# Nanobody mutations against a LysR family substrate-binding protein

The target was a LysR family transcriptional regulator substrate-binding protein from *Sutterella wadsworthensis*.

Target sequence: MTPEAVLTGEADLGLIGGIRELSPAYRTKLELVQFVEDRHVVILPRDSSAAQQFKNRPILFAELLNLRFAALTDASPMTAAMKERALAAGFRFEPIIEAPSFSLLVELVARGPLAAVVPASAVPPNAPVEVRELEDSWAARPLAFVLPKARPALPSAIDFVEFALRTQKR

Starting nanobody, numbered sequentially along the chain: QVQLQESGGGLVQAGGSLRLSCAVSGIDFRKTNVYWYRQAPGKQRELVAIIDLFGDTYYADSAKGRFTISRDNTKNTVYLQMDNLKPEDTAVYYCNARILSDSYWGQGTQVTVSS

The predicted pose of the binder on its target:
Amino acid sequence: MTPEAVLTGEADLGLIGGIRELSPAYRTKLELVQFVEDRHVVILPRDSSAAQQFKNRPILFAELLNLRFAALTDASPMTAAMKERALAAGFRFEPIIEAPSFSLLVELVARGPLAAVVPASAVPPNAPVEVRELEDSWAARPLAFVLPKARPALPSAIDFVEFALRTQKR
Amino acid sequence: QVQLQESGGGLVQAGGSLRLSCAVSGIDFRKTNVYWYRQAPGKQRELVAIIDLFGDTYYADSAKGRFTISRDNTKNTVYLQMDNLKPEDTAVYYCNARILSDSYWGQGTQVTVSS
């Protein structure tokens, strides 16, 4: 659901993954309530030279550009951010293989000499991959609820947001 | 021919400062990620700091708050400013430049911190 839909009244509640992607005009007219961070991690093949190189530390994105990597077929906000960053440095963003889902990316990394960037939640606890944090601050994208500012929010939308926030805190 | 030349090492008293330099030639420096490692006698080589091609940095716990890595793309040089030096910082310091699958090492420069 887009921020525009909430502004125009077509929706009572929205969820966005990147506050900086929201135009300044919308940011002044909508209420944003941070919910959770959409944290992404780098996954590497178990026992690979890359896994040894990055043992016990996070990876900088520029280091990922020197690896063979797999990415989603469809652009996500995270894939778009990675592509934008690579182009700014004069690199082409050229994954060796594209996959339609995060679960398939995990399978590809488990079986090949490839890296990938996936949400932390997409990695099964027993997956045969090594996980490394991504050091760059732009890799953690806060998720935020979007509510109208100029009109009363729907009581059920408020109740949902409050429930979600209490569950995230425990 | 790719060359990395470290300089700035030497003998310094505890609490003192040194600035190491790594001059890089023979590759496109603007596209390199540059690492400082150190190796004390009888110990494994360890990472100290990284500066990537974007200017983003990472510091090992032993270096945080005391060391600062920086780069000057007009001089093709990376610096490691080392402040509040301790005897435990005594080691040979190496720079390592990486671009794509290629990795290049300097010869190292000795840093000795006396108590």

Binding was never measured, and every structure and outcome here is a computed prediction.

## F54S and Y58R

In the binder's CDR2 loop, F54 lay against target F61, A62, R85 and A89, and Y58 against target R57 and P58. The double mutant was classified as strongly affinity-reducing in the prediction. No reliable pose emerged. Serine probably left a hydrophobic patch uncovered, and arginine may have repelled target R57. The start remained the working design.

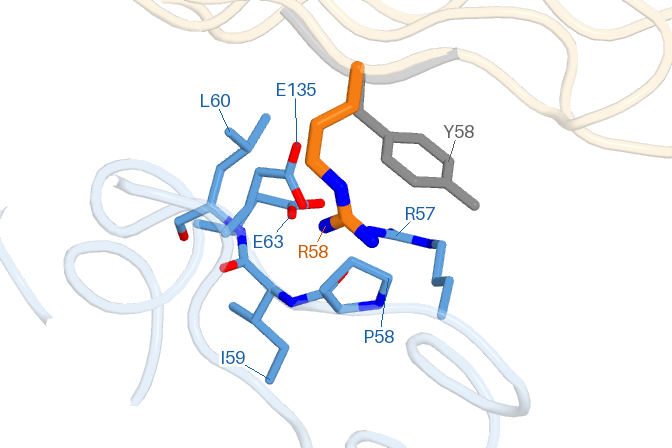
Y58R overlaid on the earlier pose near target R57 and P58, with the old side chain gray, the new orange and target residues blue. Dashes in these pictures mark polar contacts in a single prediction; the text follows the consensus of the predictions, so the two can differ.

## N33D and F54G

Binder N33, in CDR1, hydrogen-bonded to the backbone of target A62, which binder F54 also touched. Computationally, this design bound far less favorably than the start and could not be placed reliably. Glycine removed the ring entirely, while aspartate may have clashed electrostatically with target E63. Neither was kept.

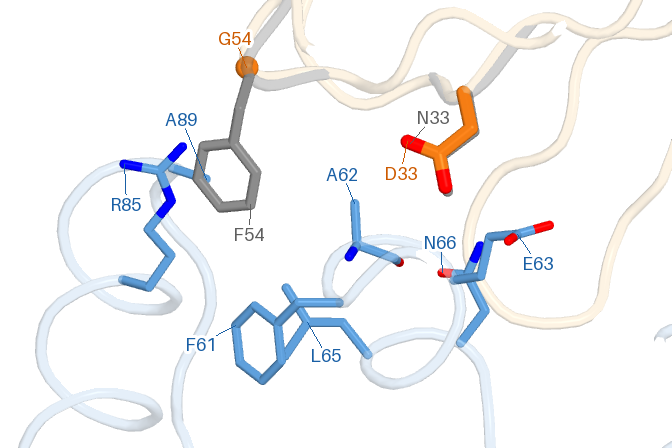
N33D and F54G overlaid on the earlier pose near target F61, A62 and E63.

## D52E and R98N

Binder D52 touched target A62 near the like-charged D136, while R98, in CDR3, only grazed target Q53 and N66. Under these mutations, predicted affinity fell steeply, and they were dropped. The pose was uncertain, but the longer glutamate may have crowded the interface or approached the target's acidic groups.

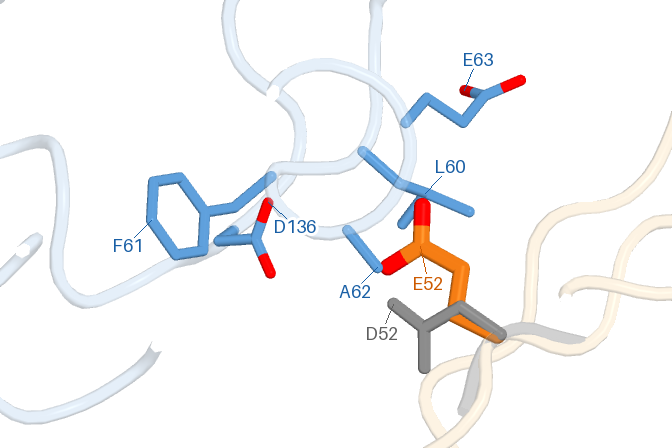
D52E overlaid on the earlier pose near target A62, E63 and D136.

## Y58N and L100T

Binder Y58 covered target R57 and P58. In CDR3, L100 touched target F91 and made a backbone hydrogen bond to target N66. With both replaced, the binder was predicted to hold the target much more loosely, without a dependable pose. Two smaller, polar side chains probably buried too little surface. The start was retained.

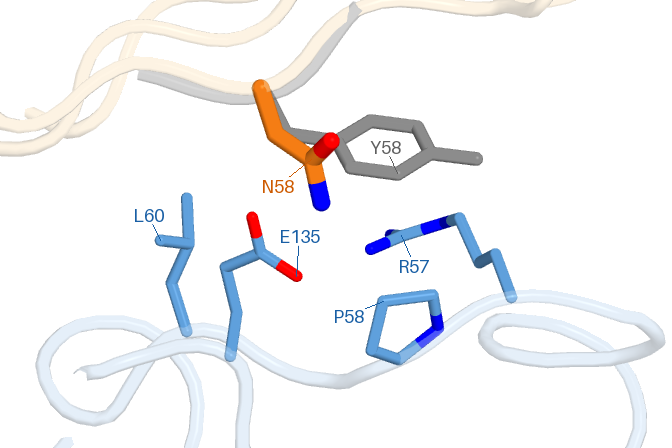
Y58N overlaid on the earlier pose near target R57, P58 and L60.

## L53Y and F54L

Binder L53 met target A62, A89 and F91, beside the patch under binder F54. The computed verdict was reduced binding, so the pair was discarded. The placement was uncertain. Leucine may have been a poor substitute for a flat ring, or tyrosine too bulky at 53.

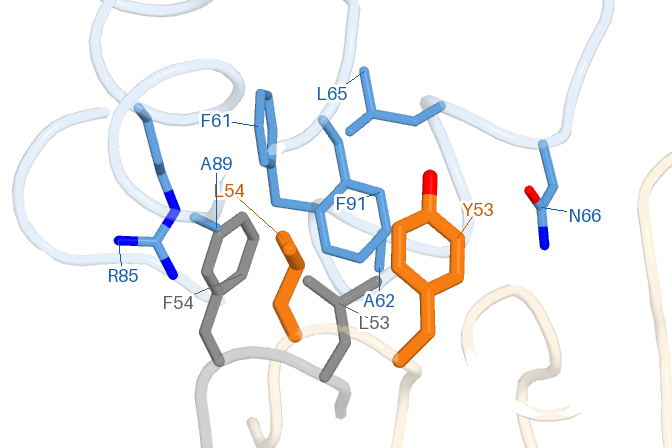
L53Y and F54L near target A62, A89 and F91.

## Y35V and F54H

Binder Y35, at the end of CDR1, touched and hydrogen-bonded to target E63, while F54 covered target F61 and its neighbors. If tested, this design would be expected to finish far behind the start, which stayed in place. No trustworthy pose appeared. Valine could not donate that hydrogen bond, and histidine was perhaps too small and polar for the patch.

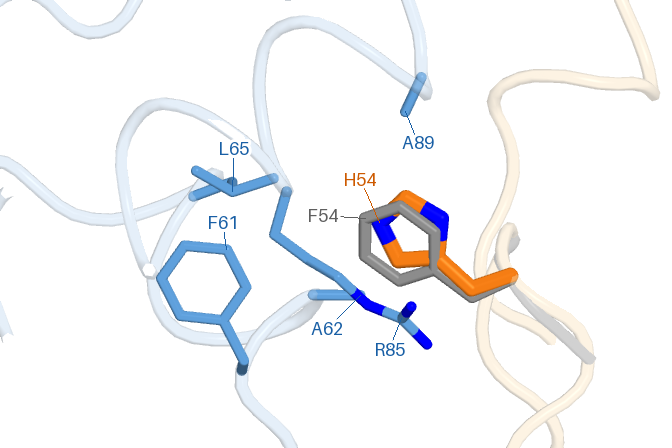
F54H overlaid on the earlier pose near target F61, A62 and A89.

## K31L and R98Y

Binder K31, in CDR1, rested on target F91, and R98 brushed target Q53 and N66. The prediction classed this mutant as strongly affinity-reducing, with no settled pose, and it was set aside. Such modest original contacts did not explain so large a loss.

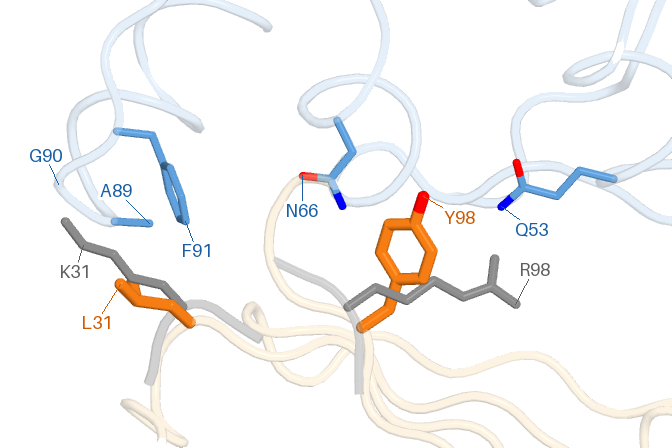
K31L and R98Y near target Q53, N66 and F91.

## Y35R and D56K

Binder Y35 hydrogen-bonded to target E63. In CDR2, D56 formed a salt bridge with target R85 but also sat near the acidic target D136. Computationally, the design compared very unfavorably with the start and was rejected. Its pose was unresolved, though each new positive charge may have met a target arginine, R57 or R85.

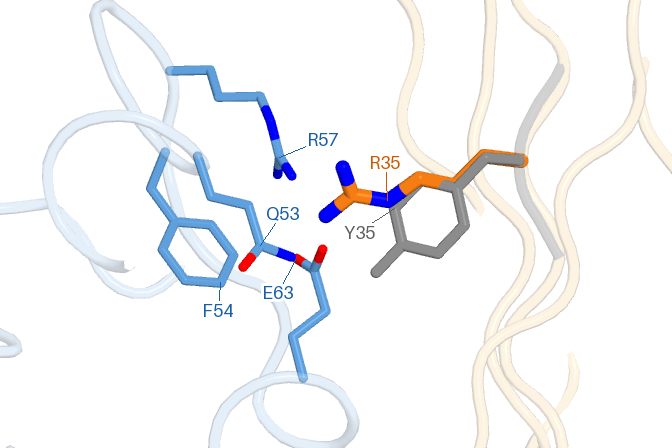
Y35R overlaid on the earlier pose near target R57 and E63.

## N33F and L100H

Binder N33 bonded to the backbone of target A62, and L100 leaned on target F91. Under these mutations, modelled affinity dropped sharply, and neither was retained. No clear pose formed. Phenylalanine could not make asparagine's side-chain hydrogen bond, and histidine may have been too polar beside F91.

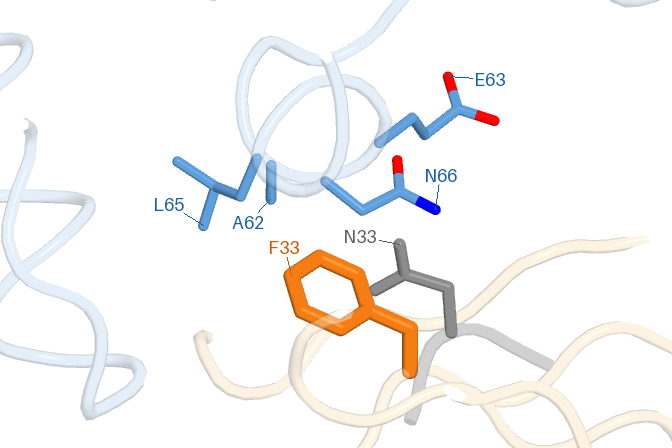
N33F near target A62, E63, L65 and N66.

## F54Y and L100F

Binder F54 sat on target F61, A62, R85 and A89, and L100 on target F91. Once both mutations were made, the binder was predicted to bind more tightly, and this became the working design.

Y54 lost contact with target F61 but hydrogen-bonded to the backbone of target R85. F100 preserved leucine's contacts, perhaps with a broader face against F91. Binder N33 and R98 also gained hydrogen bonds to target N66 and Q53, respectively. Either mutation could have driven the gain.

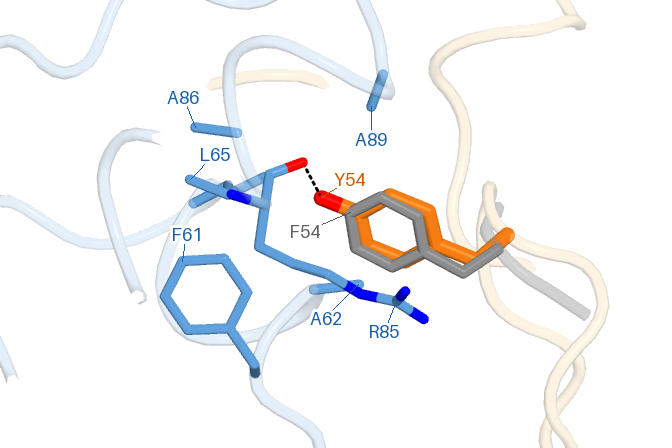
F54Y near target A62, R85 and A89.

## Y54W and D56T

Binder Y54 touched target A62, R85 and A89, while D56 paired with target R85 close to target D136. The computed verdict was improved binding, and both mutations entered the working design.

W54 gave up the backbone hydrogen bond but reached target F61 and L65. T56 surrendered the salt bridge, touched target L60 and hydrogen-bonded to D136. Wider hydrophobic coverage, relief of charge repulsion, or both apparently outweighed the losses, which included binder N33's contacts with target A62 and N66.

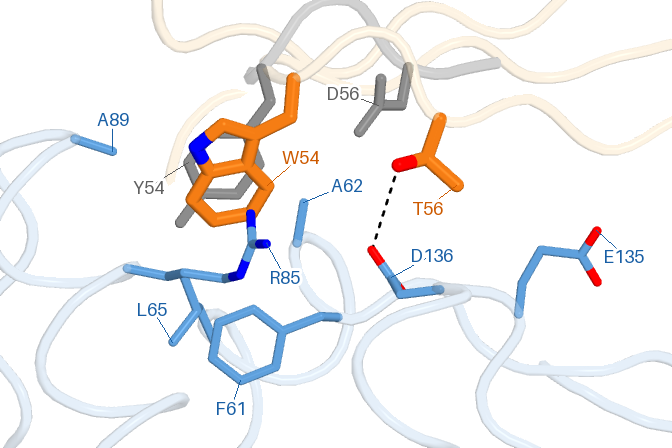
Y54W and D56T near target F61, L65, R85 and D136.

## T56M and F100T

Binder T56 touched target L60 and bonded to D136, and F100 lay on target F91. In a test, this design would be expected to trail the working design, so it was not adopted.

M56 kept only the L60 contact, and T100 only the backbone bond to target N66. Losing D136 and F91 probably cost more than was gained when binder K31 and N33 bonded to the backbones of target G90 and A62.

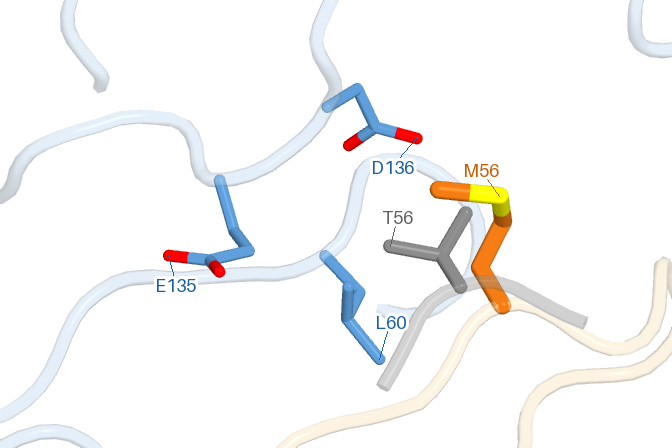
T56M near target L60, E135 and D136.

## T57V and Y58I

Binder T57, in CDR2, skimmed target E135, while Y58 covered target R57 and P58. The mutant was classified as affinity-reducing in the model and was dropped.

V57 remained peripheral. I58 kept target P58 and reached L60 and E135, but lost R57. A ring lying against that arginine may have been worth more than the new contacts.

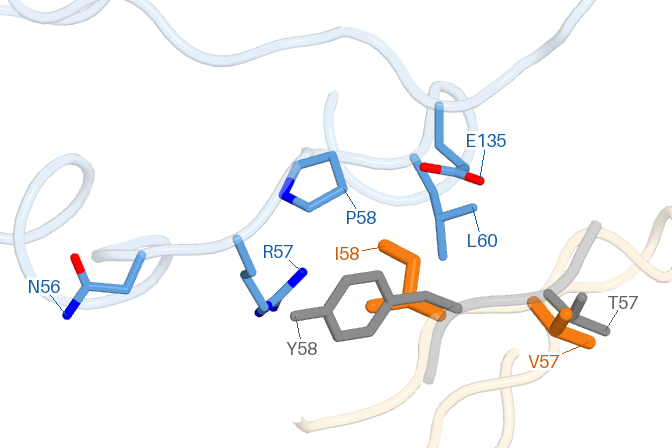
T57V and Y58I near target R57, P58, L60 and E135.

## W54F and Y58D

Binder W54 spanned target F61, A62, L65, R85 and A89, and Y58 met target R57 and P58. Computationally, this binder fared far worse than the working design, lacked a reliable pose and was discarded. Phenylalanine had fitted at 54 before, so suspicion fell on losing the ring at 58.

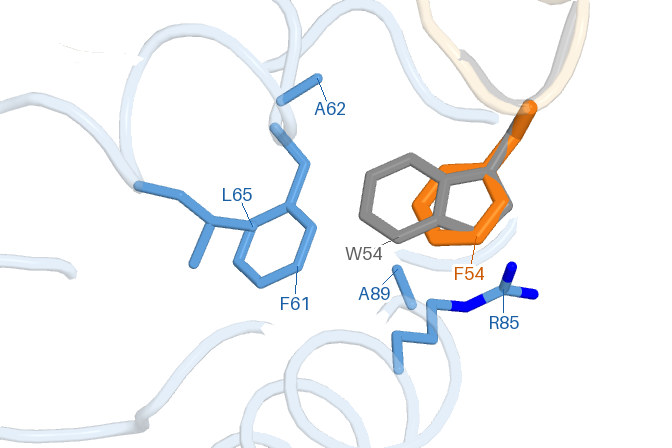
W54F overlaid on the earlier pose near target F61, L65 and R85.

## Y35I and W54L

Binder Y35 bonded to target E63, and W54 covered the patch around target F61. Under these mutations, predicted affinity fell a long way, and the working design stood. The pose was indeterminate. Aliphatic side chains presumably replaced neither the hydroxyl nor the broad ring.

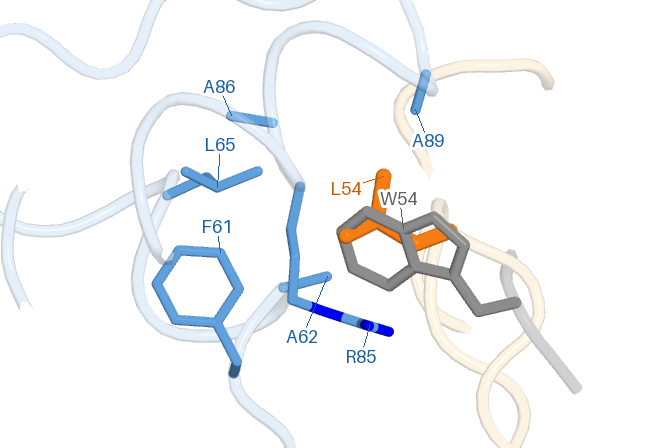
W54L near target F61, L65, R85 and A89.

## W54F and I99Y

Binder W54 occupied that same patch, whereas I99, in CDR3, had no persistent target contact. With this pair, the binder was predicted to grip the target more tightly, and it became the working design.

F54 kept all of tryptophan's partners, and Y99 stayed off the target. Binder K31 and N33 bonded to the backbones of target G90 and A62, but both bonds had also appeared with T56M and F100T, so the contacts did not fully explain the gain. Y99 may have acted indirectly by shaping CDR3.

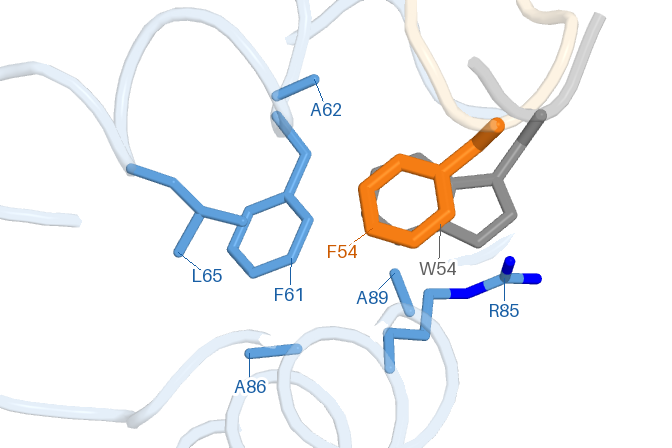
W54F near target F61, A62, L65, R85 and A89.

## I50H and D52H

In CDR2, binder I50 touched target L60, and D52 touched target L60 and A62 near D136. The computed verdict was greatly reduced binding, without a credible pose, and neither mutation was kept. Two polar rings may have crowded the surface around L60.

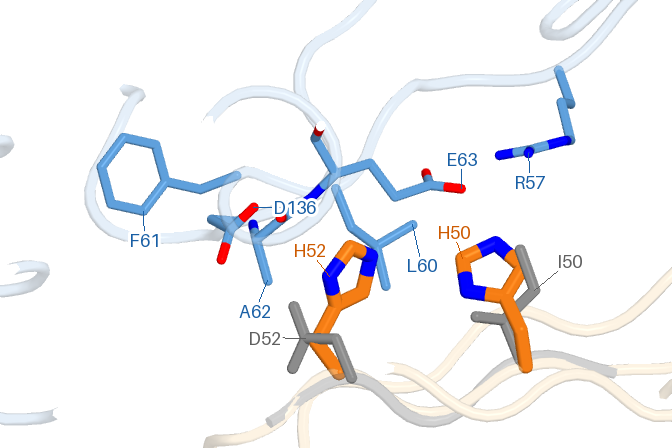
I50H and D52H overlaid on the earlier pose near target L60, A62 and D136.

## The final design

The best design came from the W54F and I99Y step. It differed from the start by D56T, I99Y and L100F, and was predicted to bind far better, with a confidently modelled interface.

Final sequence: QVQLQESGGGLVQAGGSLRLSCAVSGIDFRKTNVYWYRQAPGKQRELVAIIDLFGTTYYADSAKGRFTISRDNTKNTVYLQMDNLKPEDTAVYYCNARYFSDSYWGQGTQVTVSS

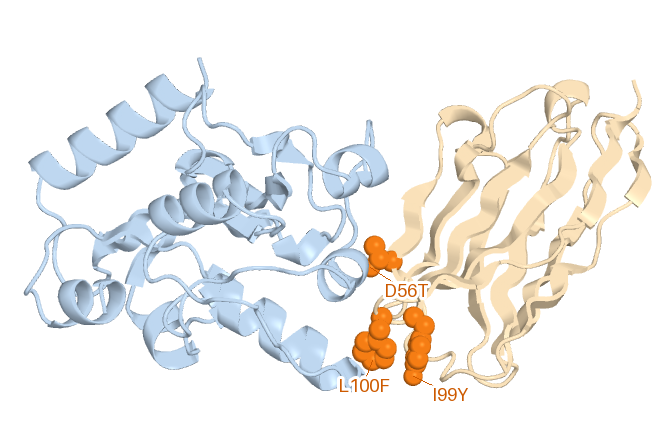
The final complex, with the target pale blue, the binder pale orange and side chains differing from the start as orange spheres.

## What this target wants

The predictions favored a large aromatic side chain at binder 54, on the patch formed by target F61, A62, L65, R85 and A89. They also favored phenylalanine at 100 against target F91, tyrosine at 58 against target R57 and P58, and neutral, hydrogen-bonding threonine at 56 beside target D136.

Around these, binder N33 and Y35 supplied hydrogen bonds to target A62 and E63, while I50, L53 and K31 covered target L60 and F91. Y99 was carried along without a direct role in the interface.

The predictions argued against small, aliphatic or histidine side chains at 54, removing tyrosine from 35 or 58, and enlarging D52. Because every mutation came with a partner, these preferences remain inferences.